# Fitting an antibody to a charged helix of cytidine deaminase

An arginine stands out from a helix of bacterial cytidine deaminase, with a lysine and several acidic residues close by. This is the site addressed by the antibody Fv examined here. All structures and shifts in binding described below come from computation, and none was measured.

Target sequence: MAGIDRLNDDELIKEALRVLGNAYAPYSRFPVGAVVETEVGVFEGVNVENASYGLTICAERIAIGAAVTAGAREVRTVAVASTSSPPASPCGACRQVIAEFGGGARVLLVNQRGERVETSIEALLPDSFSFDPPPAREGGRS

Starting antibody: VH: QVQLVQSGAEVKKPGASVKVSCKASGYNFTSLFIHWVRQAPGQGLEWMGYILTSAGLIKYNEKFRGKATMTSDTSASTAYMELSSLRSDDTAVYYCARETVEITGMDYWGQGTTVTVSS VL: DIVMTQSPSTLSASVGDRVTITCKASQDIFDWLAWYQQKPGKAPKLLISDADSLASGVPSRFSGSGSGTEFTLTISSLQPDDFATYFCQQGFGTPLTFGQGTKLEIK

In silico complex, binder last:
């Protein structure tokens, strides 16, 4: 049986920055690349915008979607690359999706200038896990 | 110190396959992209894809998907590229080249492997 | 695909000349650009990484500049060893792409 593919932090960061070049972001002009490391491998995503902004899909959700399609259930590390300074954090929707699959996930935020922020999904979404599941999503998130 | 040594020249008939090797030495085998680049006679350089040796993550130029298969053997510090269903327009010099995570650019190149496909 | 266009395609110059080679990207690639030198029958050699960083062992007469979509390789005083073909390469998006090359010939 082949082992699970793994990347170290610098490799994850380089790949996230490189995949960012393939983003489809004509409306915001804000390309984002993401790489997720899971128990079954490494998966990538870029943001894919739509003229109907509600149909825009962020890079992190695309990467996790690919991972789950391949059978992943545990997201261990997420690298997010953007062109902003400081490096952009995941939006609220992406934080929620990351937390669903990896409550202990490390989050690496980078930009093309070499700035790097290391954090965790626990830090980005501090009220997750270890309490009764709340009722299905309340407060206007769909 | 860093060296990439490729396997020797190959002459093949159309329809055959060939496997080119690229053995790395003289460095710590971590955080490396091994690229494959071809150069047809009298032409420029064309990127075929890379393998990230630590994890086997592979990216192909779509032009070569199905034509090229890249693999690596970490224990032998060797990357491989197999070309299948060879045609005369696959005649070229094939290079392996390394790229580290710290810079943009392939800092060490193999000597090249000439693959000639003729009937 | 990100298209890299070099100019000129061929350049004739004399030893001691200052020369420039231009590379244009079809979209913003920030500073993710490398320059290579290639002599006949030899593998390419990295000259410049990240648009302006001189590679190890490369003479200081070589320099790179630019960002975004326009980049320049400059040789401040040509030496006999500098007559070769030069390629730019973007590393920002896949597929990675090279310019078509600039052949630098002795006048």
């Amino acid at each position: 049986m082949a082992g699970i593919d793994r990347l170290n932090d610098d490799e994850l960061i380089k790949e996230a920055l490189r995949v960012l070049g393939n983003a489809y972001a004509p409306y915001s002009r804000f390309p984002v690349g993401a790489v997720v490391e899971t128990e079954v491998g490494v998966f990538e995503g870029v943001n894919v915008e739509n003229a109907s902004y509600g149909l825009t899909i962020c890079a992190e959700r695309i990467a996790i979607g690919a991972a789950v399609t391949a059978g992943a259930r545990e997201v261990r590390t997420v690298a997010v690359a953007s062109t902003s300074s400081p490096p952009a954090s995941p939006c609220g929707a992406c934080r929620q999706v990351i937390a669903e699959f990896g409550g202990g996930a490390r989050v690496l935020l980078v930009n093309q200038r070499g700035e790097r922020v290391e954090t965790s999904i626990e830090a980005l979404l501090p009220d997750s896990f270890s309490f009764d599941p709340p009722p299905a999503r309340e407060g206007g998130r769909s | 110190q860093v060296q990439l040594v490729q396997s020797g020249a190959e002459v093949k008939k159309p329809g055959a396959s060939v496997k080119v090797s690229c053995k790395a030495s003289g460095y710590n085998f971590t955080s490396l992209f091994i690229h494959w680049v071809r150069q047809a006679p009298g032409q420029g350089l064309e990127w075929m894809g890379y393998i990230l040796t630590s994890a086997g993550l592979i990216k192909y130029n779509e032009k070569f998907r199905g034509k090229a298969t890249m693999t690596s053997d970490t224990s032998a510090s060797t990357a491989y590229m197999e070309l299948s269903s060879l045609r005369s327009d696959d005649t070229a010099v094939y290079y392996c080249a390394r790229e580290t995570v710290e810079i943009t650019g392939m800092d060490y190149w193999g000597q090249g492997t000439t693959v000639t496909v003729s009937s | 695909d990100i298209v890299m266009t070099q100019s000129p395609s061929t350049l004739s110059a004399s030893v001691g000349d200052r020369v420039t080679i231009t590379c244009k990207a079809s979209q913003d690639i920030f500073d993710w650009l490398a320059w290579y030198q290639q002599k006949p029958g030899k593998a390419p050699k990295l000259l410049i990484s990240d648009a302006d960083s001189l590679a190890s062992g490369v003479p200081s007469r070589f320099s790179g500049s630019g960002s975004g979509t326009e980049f320049t390789l400059t040789i401040s005083s040509l030496q006999p060893d500098d007559f070769a073909t030069y390629f730019c390469q973007q590393g920002f998006g896949t597929p990675l792409t090279f310019g078509q090359g600039t052949k630098l010939e002795i006048k």

Antibody residues carry H: for the heavy chain or L: for the light chain, and target residues have no prefix. Numbering runs sequentially along each chain rather than following an antibody scheme. The arginine is Arg18, and its neighbours include Glu11, Lys14 and Glu15. Each variant is made from, and compared with, the best design so far, called the template.

## Around Arg18 and the target's loops

Q: If we make L:Leu96Phe, do we lose affinity?

A: Yes, predicted affinity falls. In the template, L:Leu96 of CDR-L3 rests against Arg18. The variant cannot be placed reliably on the target, so its contacts are unknown, but a rigid ring may fit this space less well than leucine does. The starting design remains the template.

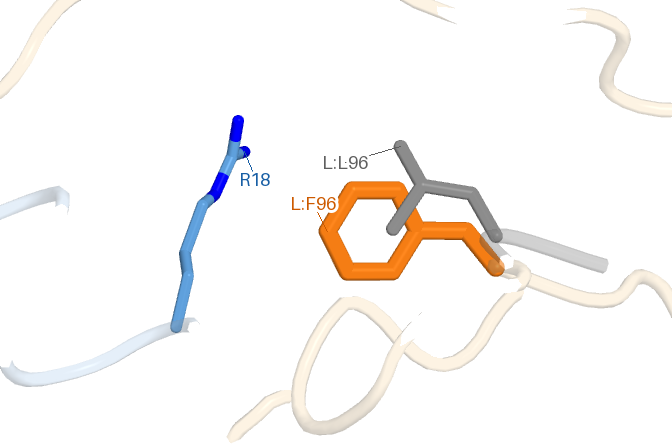
L:Leu96Phe beside Arg18, with the old side chain in gray, the new one in orange and the target in blue. Dashes in these pictures mark polar contacts in a single prediction; the discussion ignores those that don't recur across predictions.

Q: After H:Tyr50Asp and L:Phe30Ser, does binding go down?

A: Yes, predicted binding drops sharply, and neither change is kept. H:Tyr50 in CDR-H2 hydrogen-bonds to Glu15 and lies against Arg18, while L:Phe30 in CDR-L1 covers the loop residues Thr83 and Gln112. No dependable pose emerges for the variant. Aspartate may repel Glu15 and serine may leave the loops uncovered, but their effects cannot be separated.

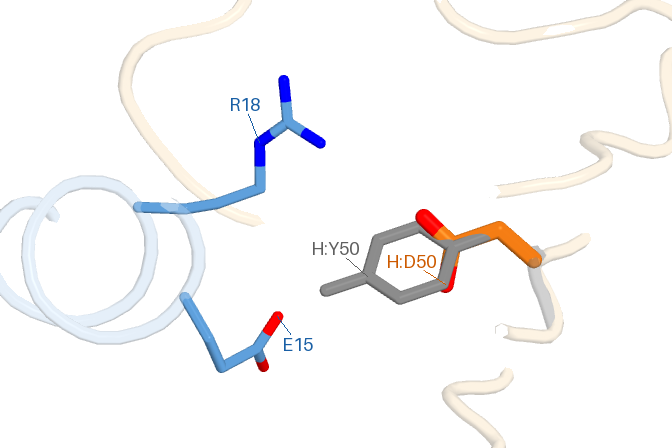
H:Tyr50Asp with Glu15 and Arg18, the variant laid onto the template's pose.

Q: What is the binding outcome of H:Glu99Phe?

A: A large predicted reduction, so the template stands. H:Glu99 in CDR-H3 forms salt bridges with Lys14 and Arg18, which lie a helical turn apart. The variant's placement is uncertain, but phenylalanine has no charge to offer these basic residues, which probably explains the loss.

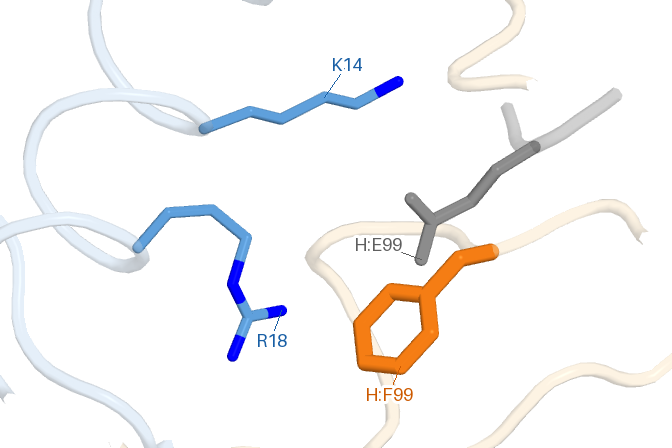
H:Glu99Phe with Lys14 and Arg18.

Q: Relative to the template, would L:Phe30His with L:Leu96Gln be expected to raise or lower binding?

A: Lower it, most likely, and the pair is dropped. Both changes put polar groups where hydrophobic side chains meet the target, L:Phe30 at Thr83 and Gln112 and L:Leu96 at Arg18. Poorer packing at either place is plausible, though there is no trustworthy pose to show it.

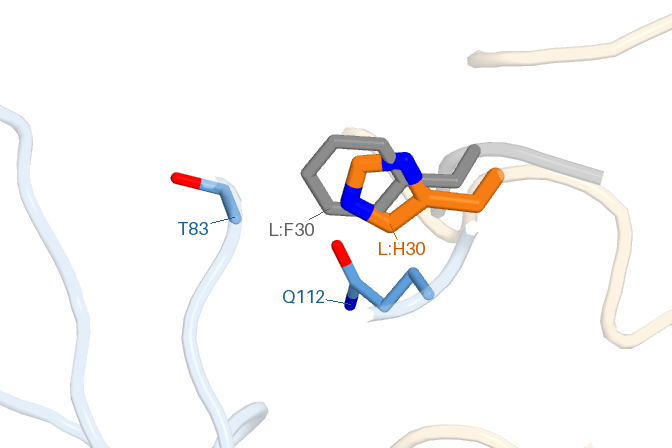
L:Phe30His with Thr83 and Gln112.

Q: Is binding preserved, improved or reduced following H:His35Leu?

A: Reduced, by prediction, so histidine stays. H:His35 in CDR-H1 only grazes Arg18, and the variant has no well-defined pose. So faint a contact does not explain the loss; the histidine may help to position neighbouring antibody residues.

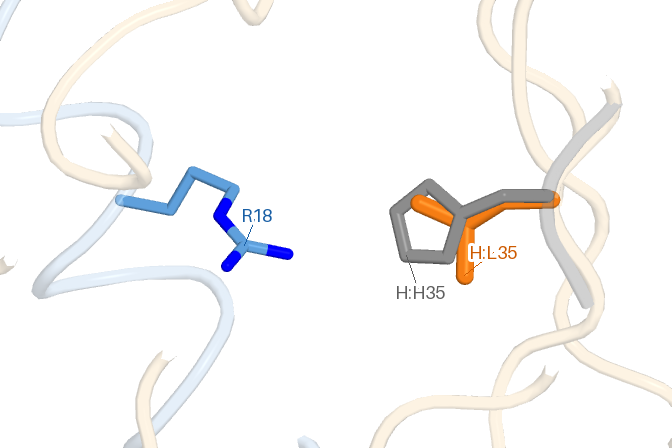
H:His35Leu near Arg18, the variant superimposed on the template's pose.

## Lys14, Glu15 and their neighbours

Q: How does H:Thr104Asn rate as a change to binding?

A: Beneficial, according to the prediction. H:Thr104 in CDR-H3 hardly reaches Lys14, whereas asparagine hydrogen-bonds to it. Its amide extends farther than threonine's hydroxyl and probably offers the lysine a better-placed acceptor. This variant becomes the template.

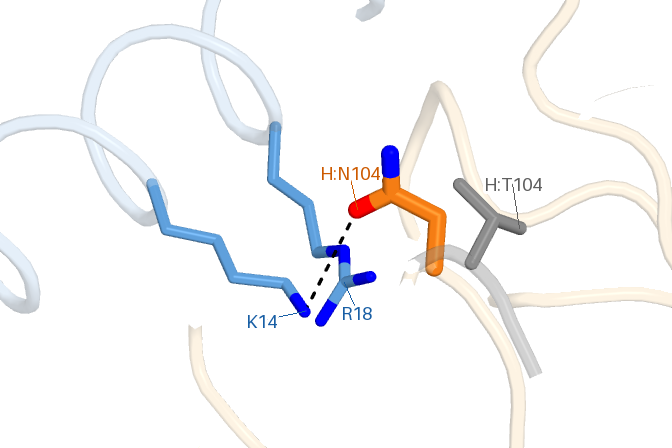
H:Thr104Asn with Lys14 and Arg18.

Q: If we make H:Leu32Gly and H:Phe33Gln, do we lose affinity?

A: No, predicted affinity stays about level. In CDR-H1, position H:32 merely brushes Glu11 with either residue. Position H:33 trades packing against Lys14 for a hydrogen bond to Glu15, and H:Tyr50 gains packing against Glu15. The gains and losses may cancel, and the template is unchanged.

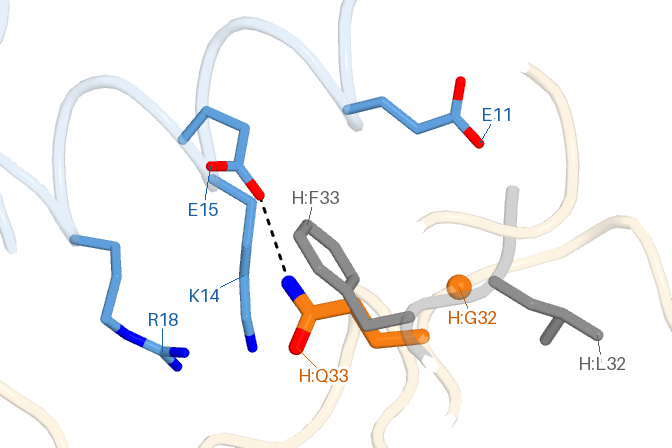
H:Phe33Gln and H:Leu32Gly with Glu11, Lys14, Glu15 and Arg18.

Q: Does binding go down after H:Tyr50Asp and H:Ile103Trp?

A: Yes, it is predicted to go down steeply, and the variant is set aside. H:Ile103 bonds to Lys14 through its backbone, which tryptophan could also do in principle, but no reliable pose is available. Both variants carrying H:Tyr50Asp fare very badly, casting suspicion on an acid in place of the ring that meets Glu15 and Arg18. Neither tests that change alone.

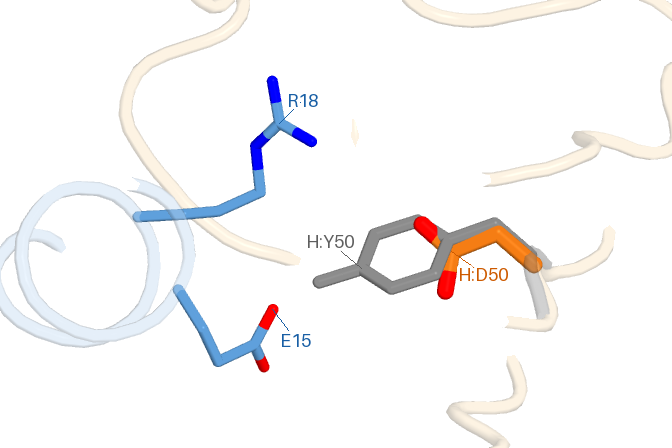
H:Tyr50Asp beside Glu15 and Arg18, with this variant overlaid on the template's pose.

## The ends of the helix, at Gly21 and Glu11

Q: What happens to binding with H:Phe33Gln and L:Phe92Leu?

A: A large predicted improvement. H:Gln33 gives up the ring's contact with Lys14 and hydrogen-bonds to Glu15 and Arg18, a role that suits an amide able to both donate and accept. In CDR-L3, L:Leu92 keeps contact with Gly21 but leaves Leu20, which L:Phe30 now meets. L:Trp32 also settles against Lys14, and H:Tyr50 against Glu15.

The same glutamine brings no net gain when paired with H:Leu32Gly, so its partner seems to matter. Perhaps the smaller residue at L:92 lets the helix seat differently. Both changes enter the template.

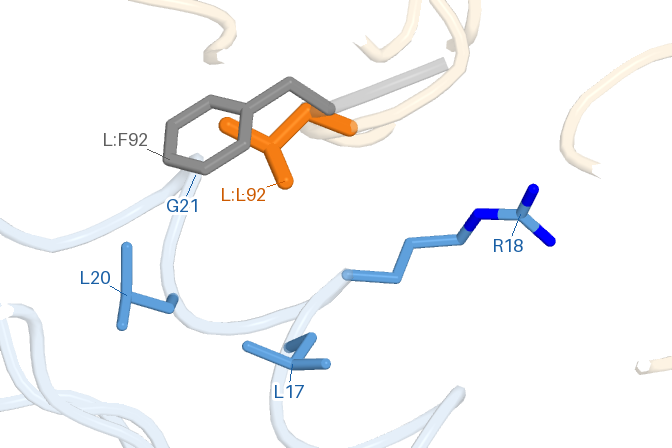
L:Phe92Leu with Leu17, Arg18, Leu20 and Gly21.

Q: Would H:Thr100Asp with L:Leu92Phe be expected to raise or lower binding?

A: Lower it, most likely by a wide margin, so the template holds. Position H:100 keeps its backbone hydrogen bond to Lys14. The restored phenylalanine regains Leu20, but L:Phe30 loses that residue, L:Trp32 leaves Lys14, and L:Gln27 loses a hydrogen bond to the Gly21 backbone. New contacts from H:Ser31 to Asn8 and H:Leu52 to Glu15 apparently do not compensate. This fits a preference for leucine at L:92, although the aspartate may share the blame.

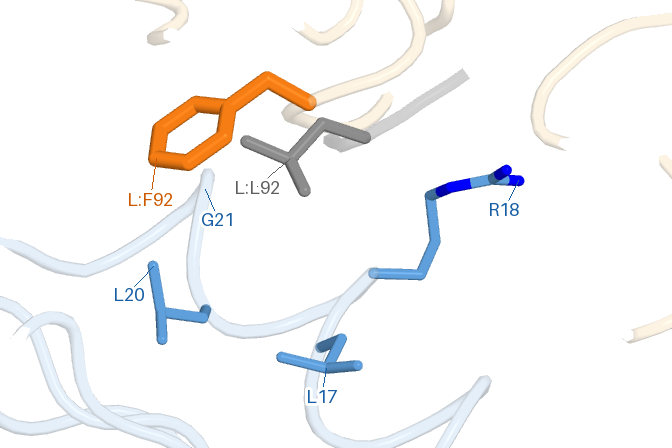
L:Leu92Phe with Leu17, Arg18, Leu20 and Gly21.

Q: Following H:Leu32Gly and H:Thr53Ile, is binding preserved, improved or reduced?

A: Improved, as modelled, and both changes are carried forward. Where leucine only skims Glu11, H:Gly32 makes a backbone hydrogen bond to it, and H:Leu52 gains packing against Glu15. Position H:53 in CDR-H2 has no lasting target contact before or after. Glycine may let the backbone turn toward Glu11, but it makes no such bond in its earlier pairing, so the isoleucine or the newer template may contribute.

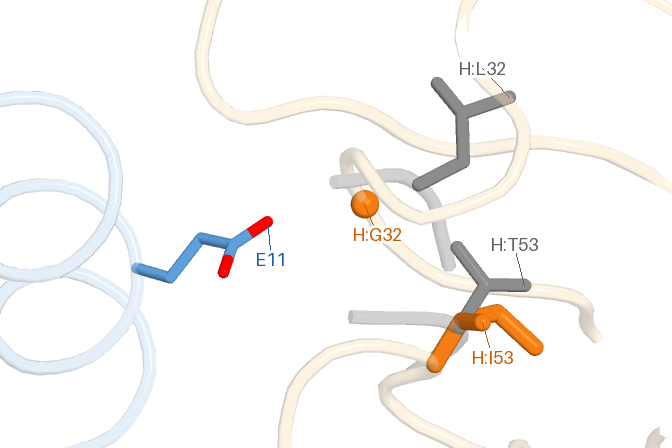
H:Leu32Gly and H:Thr53Ile with Glu11.

## The CDR3 loops and CDR-H1 along the helix

Q: How do L:Leu92His and L:Leu96Ala rate together?

A: Harmful to predicted binding, and neither is adopted. L:His92 keeps Gly21, adds Leu20 and hydrogen-bonds to the Leu17 backbone, while H:Tyr50 gains a hydrogen bond to Arg18. L:Ala96, however, loses leucine's contact with Arg18. That packing may be worth more than the new polar contacts, which must compete with water.

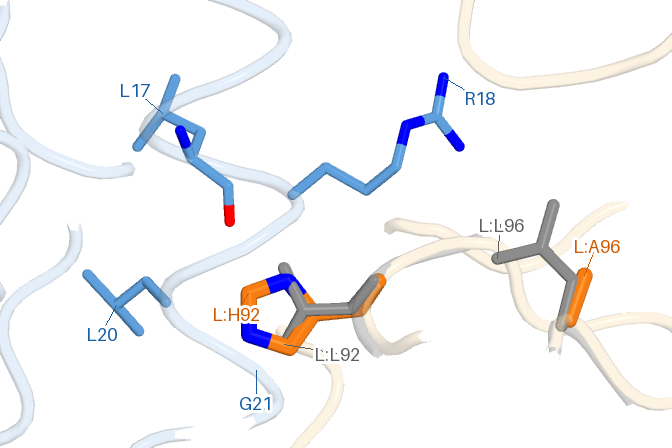
L:Leu92His and L:Leu96Ala with Leu17, Arg18, Leu20 and Gly21.

Q: If we make H:Glu99Arg and L:Gly93Ala, do we lose affinity?

A: Yes, computed affinity falls a long way, and the template is retained. Arginine reverses the charge that pairs with Lys14 and Arg18, so repulsion is a likely cause. L:Gly93 lies just within reach of Arg18, Gly21 and Asn22, where an added methyl group might also interfere. Without a credible pose for the variant, both ideas remain inferences.

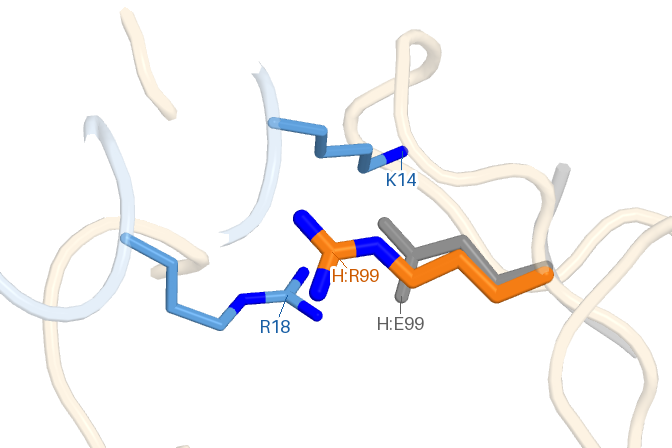
H:Glu99Arg with Lys14 and Arg18, the variant placed on the template's pose.

Q: After H:Ile103Met and L:Thr94Leu, does binding go down?

A: Yes, modelled binding declines, and the pair is not kept. The backbone hydrogen bonds survive, from H:103 to Lys14 and from L:94 to Asn22. Leucine adds packing against Arg18 but lacks the hydroxyl with which threonine also bonds to Asn22. Elsewhere, H:Gly32 loses its bond to Glu11, and packing is lost between H:Lys59 and Glu44 and between H:Glu99 and Lys14. The missing hydroxyl is a plausible cause, though methionine may contribute.

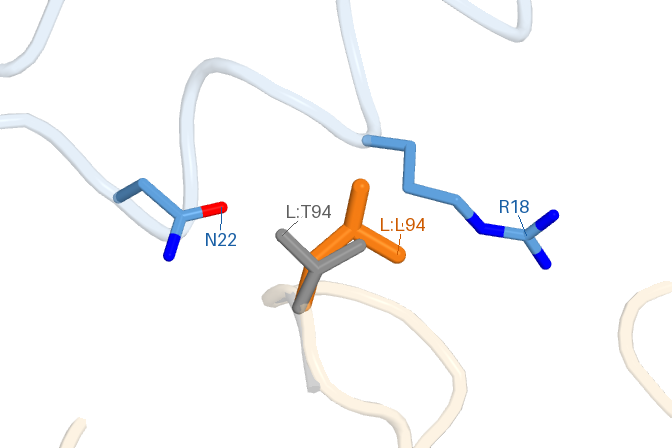
L:Thr94Leu with Arg18 and Asn22.

Q: What is the binding outcome of H:Glu99Ser with H:Ile103Thr?

A: A steep predicted reduction, leaving the template as it is. H:Thr103 preserves the backbone bond to Lys14, but H:Ser99 makes no stable contact, and the salt bridges to Lys14 and Arg18 vanish. Packing of L:Leu96 against Arg18 and H:Lys59 against Glu44 also goes, although H:Tyr50 gains a hydrogen bond to Arg18. Aromatic, basic and small polar replacements at H:99 all accompany large losses, which points to the missing negative charge.

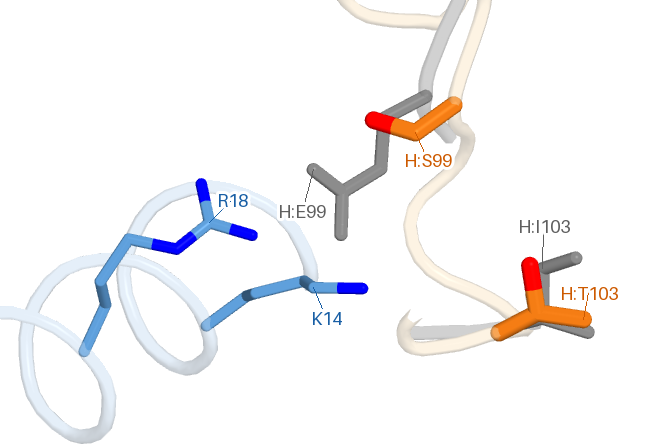
H:Glu99Ser and H:Ile103Thr with Lys14 and Arg18.

Q: Relative to the template, should H:Gly32Glu with L:Thr94Phe raise or lower binding?

A: It is expected to lower it, so the template stays. H:Glu32 replaces the backbone bond to Glu11 with a like charge close to that residue. L:Phe94 lies against Arg18 and Val19 and keeps its backbone bond to Asn22, but the side-chain bond is gone. H:Val101 gains contact with Lys14, while H:Tyr50 loses packing against Glu15 and Arg18, and H:Leu52 against Glu15. Repulsion and the lost hydroxyl could each play a part.

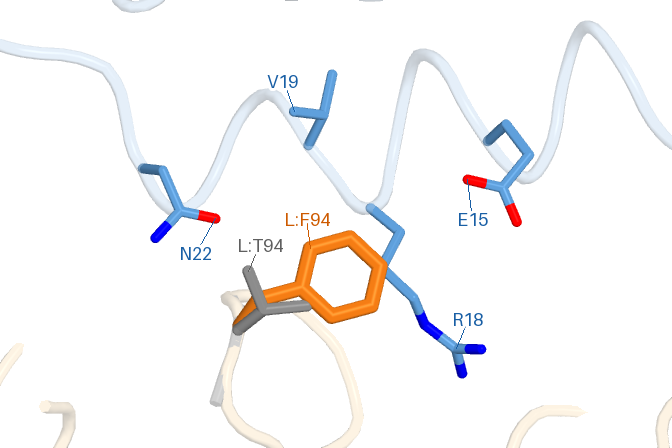
L:Thr94Phe with Glu15, Arg18, Val19 and Asn22.

Q: Is binding preserved, improved or reduced following H:Gly32Arg and L:Leu96Asp?

A: Greatly reduced, in the prediction, and neither change is retained. The charges look complementary to Glu11 and Arg18, yet neither forms a salt bridge. H:Arg32 loses the backbone bond to Glu11 and finds no steady partner, and L:Asp96 scarcely reaches Arg18. H:Gln33 also loses its bonds to Glu15 and Arg18, and H:Tyr50 its packing against Glu15. New contacts from H:Tyr50 to Arg18, H:Glu102 to Lys14 and L:Trp32 to Gln112 apparently cannot repay the disruption.

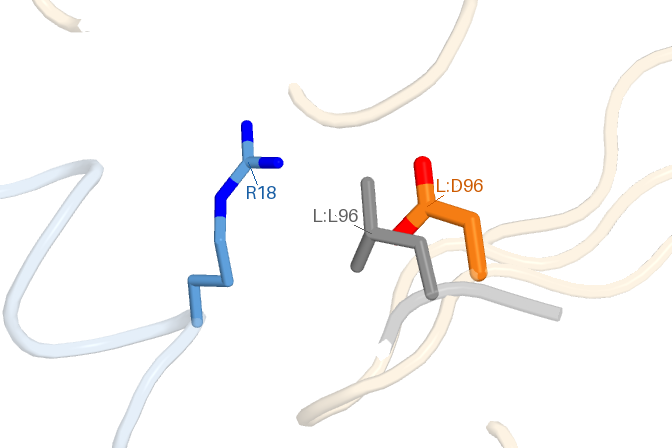
L:Leu96Asp with Arg18.

## The whole interface

The best design of the series is the template established by H:Leu32Gly and H:Thr53Ile, which also carries H:Phe33Gln, H:Thr104Asn and L:Phe92Leu. It is predicted to bind far better than the start, and its interface is modelled with confidence.

Final antibody: VH: QVQLVQSGAEVKKPGASVKVSCKASGYNFTSGQIHWVRQAPGQGLEWMGYILISAGLIKYNEKFRGKATMTSDTSASTAYMELSSLRSDDTAVYYCARETVEINGMDYWGQGTTVTVSS VL: DIVMTQSPSTLSASVGDRVTITCKASQDIFDWLAWYQQKPGKAPKLLISDADSLASGVPSRFSGSGSGTEFTLTISSLQPDDFATYFCQQGLGTPLTFGQGTKLEIK

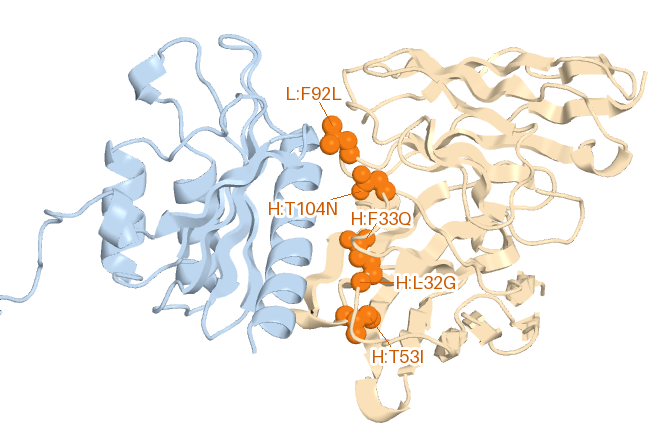
The final complex, with the target in pale blue, the antibody in pale orange and the side chains that differ from the start as orange spheres.

At the centre of the site, the predictions favor an acid at H:99 to pair with Lys14 and Arg18. Around it they favor neutral hydrogen-bonding side chains: asparagine at H:104 for Lys14, tyrosine at H:50 for Glu15, and, in company with L:Leu92, glutamine at H:33 for Glu15 and Arg18. Leucine at L:96 supplies packing against Arg18, and histidine is preferred to leucine at H:35. H:Lys59 pairs with Glu15 and Glu44, though no variant tests it.

Toward the edges, where the evidence comes from paired changes, the favored design has glycine at H:32 by Glu11, threonine at L:94 for Asn22, leucine at L:92 against Gly21, and phenylalanine at L:30 over Leu20, Thr83 and Gln112. The predictions argue against removing the charge at H:99, placing acids beside Glu11 or Glu15, exchanging the hydroxyl at L:94 for hydrophobic bulk, or making L:96 larger, smaller or polar.